# Mutational analysis of a minibinder against FlgC

The binder covers a largely helical surface of the flagellar basal-body rod protein FlgC from Buchnera aphidicola subsp. Baizongia pistaciae, where hydrophobic side chains lie among polar and charged ones. It has 65 residues and meets this surface with two helices and their connecting loop. All structures and effects described here are computed predictions, with no binding measurements behind them.

Target sequence: MSLFNIFNISGSALETQSKKMDVHAKNLANSDSYIYKNGTLYPYVARIPMLQFDPISENNVGGVKMHTVAGDTSSLKSIYNPNSPIADSNGYSKVSNVDIMSETINAITASKNYQTNLEILNTTKNMIMKTLTIGQ

Starting binder: SNEEIMEILESEHAEIESNLNSIGQLLDEPGISPEHKKQLEKTYDEQYESAIKVEKLMEEVEKSQ

Modelled complex:
Amino acid sequence: MSLFNIFNISGSALETQSKKMDVHAKNLANSDSYIYKNGTLYPYVARIPMLQFDPISENNVGGVKMHTVAGDTSSLKSIYNPNSPIADSNGYSKVSNVDIMSETINAITASKNYQTNLEILNTTKNMIMKTLTIGQ
Amino acid sequence: SNEEIMEILESEHAEIESNLNSIGQLLDEPGISPEHKKQLEKTYDEQYESAIKVEKLMEEVEKSQ
Repeated sequence: MSLFNIFNISGSALETQSKKMDVHAKNLANSDSYIYKNGTLYPYVARIPMLQFDPISENNVGGVKMHTVAGDTSSLKSIYNPNSPIADSNGYSKVSNVDIMSETINAITASKNYQTNLEILNTTKNMIMKTLTIGQ
Repeated sequence: SNEEIMEILESEHAEIESNLNSIGQLLDEPGISPEHKKQLEKTYDEQYESAIKVEKLMEEVEKSQ
């Protein structure tokens, strides 16, 4: 087993978990917010953390990057709420697709995974550094 | 939905399994310090408990369908 493989896996995981925490925290913070687009007010649409294969990646297992994708406002559910500031002429308004329970679980688990991978990374780094200094 | 929750739990379980694999390999390294070994053994146990909790939640989601 290569220490450099563990270092790369844990390093990539730190970046991925940091982005997941950010995405889910933003979804939670904006769950009651609206987005102004082309003169129309829409409810906030949950962003989705996505893994993306990087075809020009420099590693043998493939380069994987985390990015976010905004959801489509056309797929949001509609409810009858004529008092809503975004109600249409028929009294229907679209509602955010943010699931508070799911976003909270994801944020907490991403934070825990970040801490675990930080420990793995630091231990691996120390072992690699000891190996390199022995050669002097 | 239950399908979305299940996907979240399956993704979390896979992440925990990856961590357990990495920690297990580090614990087998002959150059690991006693301090790092002790800390990683504790972290291994915590991750294992988390995997069991996630598995139980997955069972509950399946029963609620």

Mutations are always in the binder, and target residues are labelled as such.

## 1. Positions 12 and 39

The mutations are E to S at position 12, which rests against target T109, and Q to H at position 39, which hydrogen-bonds to target E119. Predicted affinity is essentially unchanged, and neither is kept. S12 bonds to target K20 and N106 while H39 nearly loses target E119, so gain and loss may cancel.

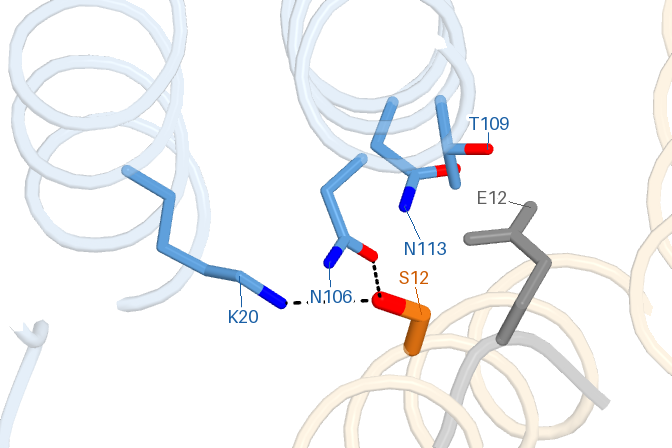
E to S at position 12 (old side chain gray, new orange), with target K20, N106, T109 and N113 (blue). Here and below, any dashes link polar atoms that lie close in one sampled model; the text goes by what most predictions agree on, which may be fewer bonds.

## 2. Positions 15, 23 and 40

This design combines E to Q at position 15, I to W at 23 and L to T at 40. E15 hydrogen-bonds to target Q17 and forms a salt bridge with target K20; I23 contacts target I120, and L40 target E119 and T123. Predicted affinity falls sharply. The binder cannot be placed reliably, leaving lost charge, added bulk and poorer packing all possible causes.

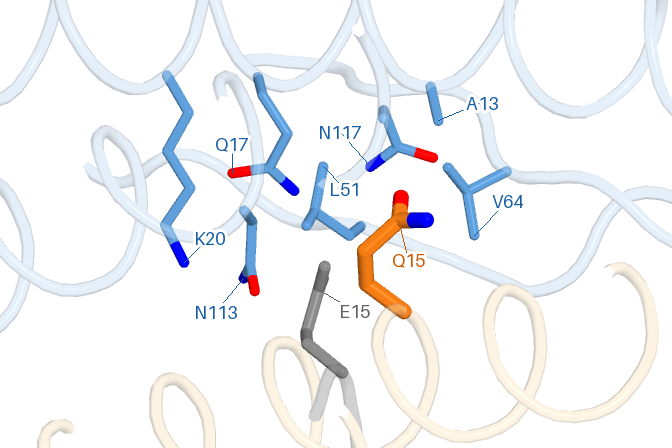
E to Q at position 15, with target Q17 and K20.

## 3. Positions 23, 40 and 43

I to V at position 23 and L to I at 40 alter the same packing residues, while T to R at 43 replaces a hydrogen-bond partner of target E119. The design scores far below the start. Although arginine could in principle pair with glutamate, no dependable binding mode emerges to explain the result.

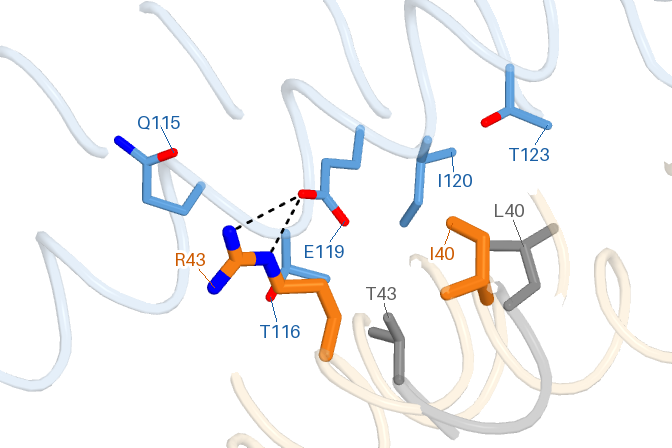
T to R at position 43 and L to I at 40, with target E119 and T123.

## 4. Positions 12 and 40

E to L at position 12, beside target T109, accompanies L to K at 40, beside target E119 and T123. The calculation strongly disfavors the pair, and the binder's placement is again uncertain. All three poorly placed designs replace L40, suggesting that its shape matters, though none isolates it.

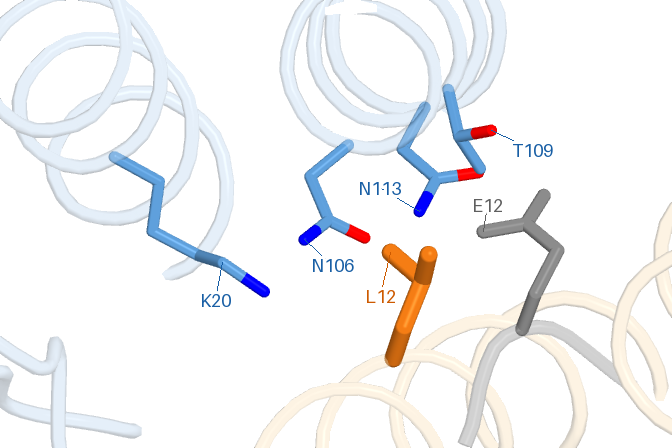
E to L at position 12, with target K20 and T109.

## 5. Positions 12 and 43

E to S at position 12 now comes with T to S at 43, shortening side chains that touch target T109 and E119, respectively. Predicted affinity rises, making this the best design so far. S43 retains the hydrogen bond, whereas S12 only grazes the target. Smaller residues may let the helices settle differently, since S11 now bonds to target K20 and Q47 to target N113.

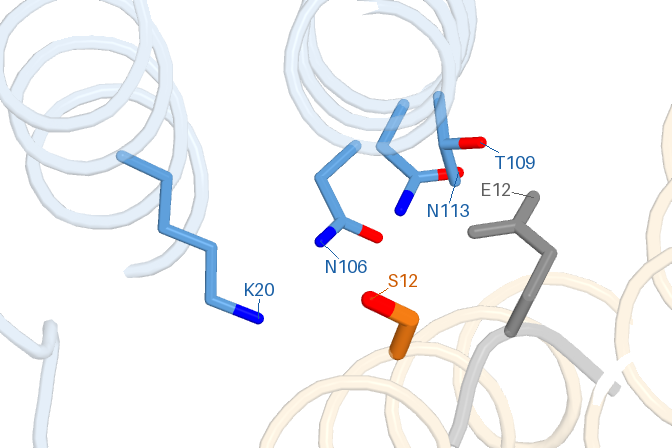
E to S at position 12, with target K20, T109 and N113.

## 6. Positions 9 and 43

The mutations are L to Q at position 9, which lightly brushes target N106, and S to H at 43, which bonds to target E119. The design scores far above the best design so far, and both are kept. Q9 hydrogen-bonds to target N106, while H43 lies against target Q115, T116 and E119, bonding to the threonine. Either could help by matching a polar surface with a polar side chain.

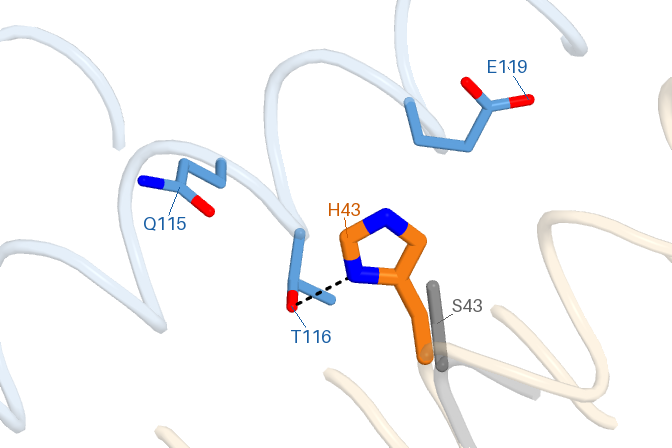
S to H at position 43, with target Q115, T116 and E119.

## 7. Positions 36 and 40

H to Q at position 36 is paired with L to F at 40. H36 bonds to target E119 and T123, and L40 covers target E119, I120 and T123. Predicted affinity is lower. F40 keeps those partners, but Q36 makes little contact and L26 loses target I6 and T123. Lost histidine bonds or displacement by the larger phenylalanine could be responsible.

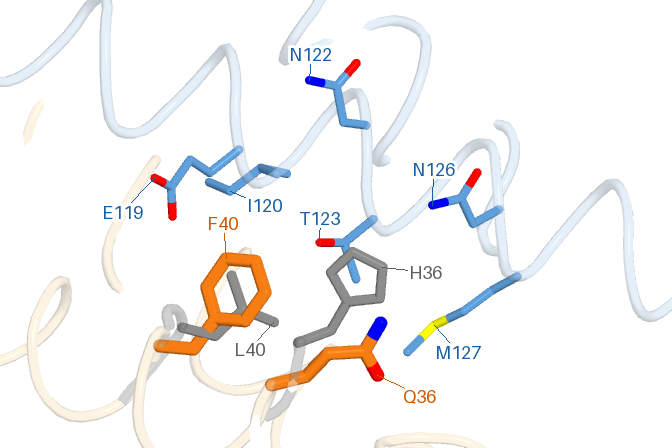
L to F at position 40 and H to Q at 36, with target E119, I120 and T123.

## 8. Positions 29 and 43

E to L at position 29 changes a loop residue touching target L3 and M127; H to L at 43 replaces the ring bonded to target T116. This combination is strongly disfavored. L29 retains only target L3, L43 only target E119, and Q9 switches from target N106 to S102. Leucine cannot form side-chain hydrogen bonds and plausibly suits the surroundings of position 43 poorly.

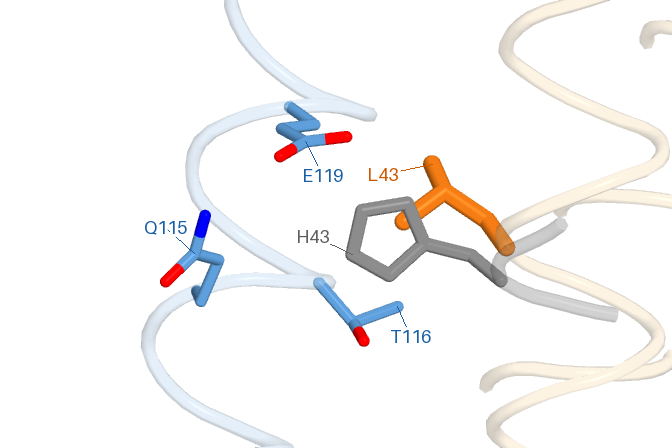
H to L at position 43, with target Q115, T116 and E119.

## 9. Positions 11, 25 and 43

This design introduces S to Q at position 11, Q to F at 25 and H to T at 43. Beforehand, S11 bonds to target K20, Q25 skims target M1 and I6, and H43 bonds to target T116. Predicted affinity rises slightly, and all three carry forward. Q11 reaches target L51, T43 bonds to target E119, and F25 spreads over target M1, S2, L3 and I6. Covering that mostly hydrophobic patch may contribute.

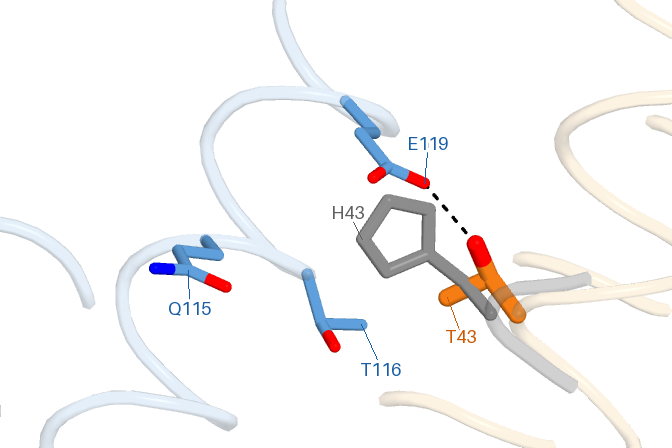
H to T at position 43, with target T116 and E119.

## 10. Positions 7, 12 and 16

The mutations are E to V at position 7, S to E at 12 and I to L at 16. E7 lies against target M50, while S12 and I16 make glancing contacts around target N113. The result scores slightly above the best design so far and replaces it. V7 offers target M50 a nonpolar partner, E12 regains target T109, and L16 has no lasting contact. A new bond from Q11 to the backbone of target L51 may help offset the loss of Q9's bond.

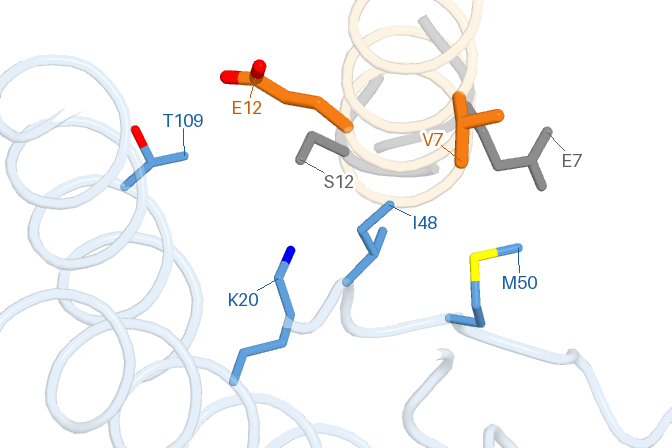
S to E at position 12 and E to V at 7, with target T109 and M50.

## 11. Positions 11, 18 and 25

Q to D at position 11 joins S to L at 18 and F to Q at 25. Q11 bonds to the backbone of target P49 and L51, S18 grazes target I9 and F53, and F25 covers the target's N terminus. Predicted affinity holds roughly steady, and none is adopted. Fuller packing of L18 against target I9 and F53 may balance the reduced reach of D11 and Q25.

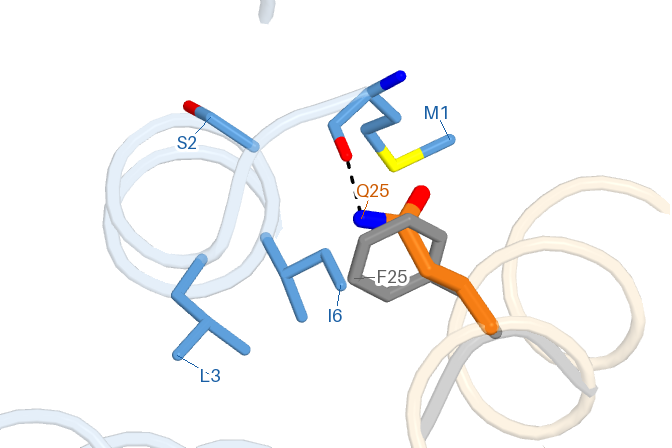
F to Q at position 25, with target M1, S2, L3 and I6.

## 12. Positions 18 and 47

S to W at position 18, near target I9 and F53, accompanies Q to A at 47, which touches target T116. The design scores about level with the best design so far and is not kept. W18 spans target I9, F53, D54, P55 and G63, while A47 loses contact. Either the effects cancel or neither matters much.

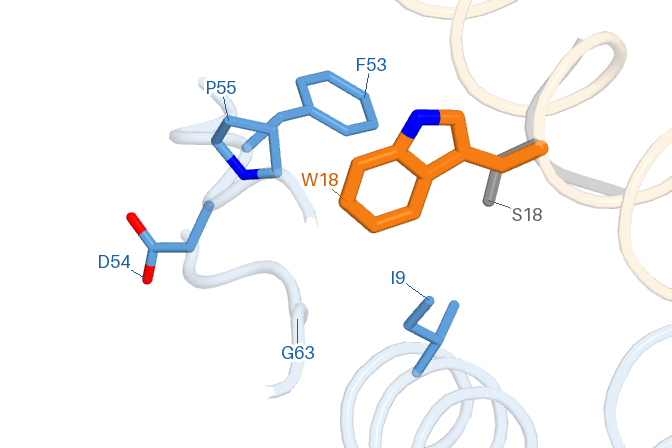
S to W at position 18, with target I9, F53 and P55.

## 13. Positions 15 and 33

E to W at position 15 replaces the partner of target Q17, K20 and L51, and S to Y at 33 enlarges a residue just reaching target K130. Predicted affinity falls. Y33 rests on that lysine, and W15 finds contacts including target A13 and V64. However, the salt bridge at position 15 and Q11's bonds to the target backbone disappear, probably outweighing the added packing.

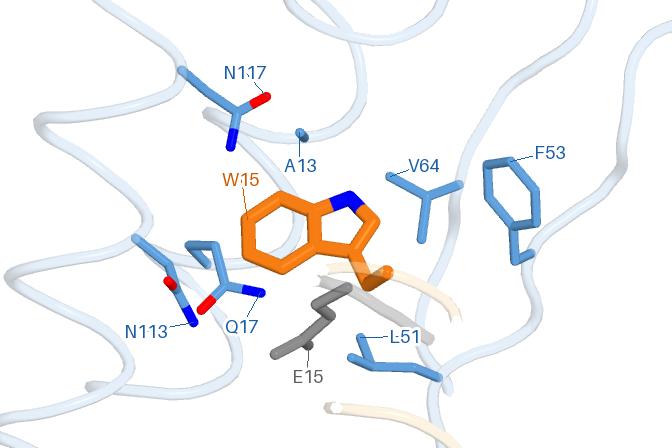
E to W at position 15, with target A13, Q17 and V64.

## 14. Positions 11, 25 and 36

The mutations are Q to F at position 11, F to Q at 25 and H to Q at 36. The old residues engage, respectively, the target's strand around L51, its N terminus, and its T123 and N126. The calculation disfavors this design. F11 touches target M50 and L51 without hydrogen bonding, Q25 covers less surface, and Q36 loses target N126. Any of these losses could contribute.

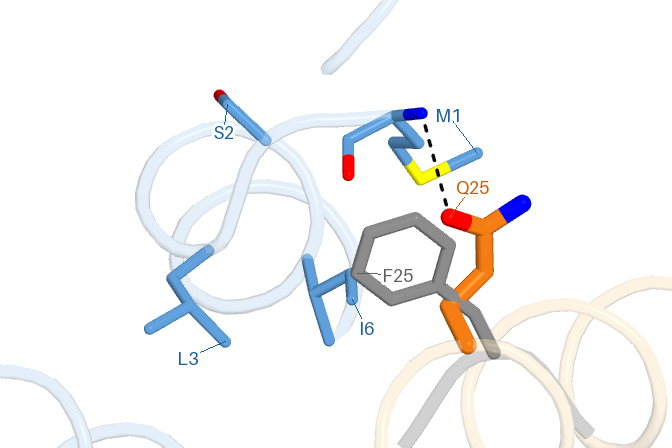
F to Q at position 25, with target M1, L3 and I6.

## What the predictions favor

Design 10 is the best overall, with predicted affinity far higher than the start. It differs at positions 7, 9, 11, 16 and 25, positions 12 and 43 having reverted.

Final binder: SNEEIMVIQEQEHAELESNLNSIGFLLDEPGISPEHKKQLEKTYDEQYESAIKVEKLMEEVEKSQ

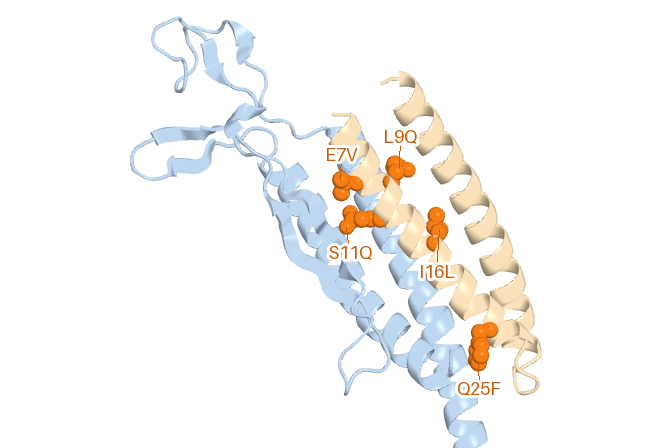
The final complex, with the target pale blue, the binder pale orange and side chains differing from the start as orange spheres.

The predictions favor hydrophobic I23, L26, I32 and L40 along target I120, T123 and M127, extended by F25 at the target's N terminus. Polar contacts complement this packing: Q11 with the target's strand backbone, acidic E15 with target Q17 and K20, and N19 with target N117. Position 43 suits a modestly sized hydrogen-bonding residue (T, S or H). Polar Q9 accompanies the largest gain, although its bond does not persist.

Extra bulk at position 18 brings no evident benefit. Because mutations always come in groups, individual effects remain inferences, but the predictions argue against replacing E15, H36 or L40, or placing leucine or arginine at position 43.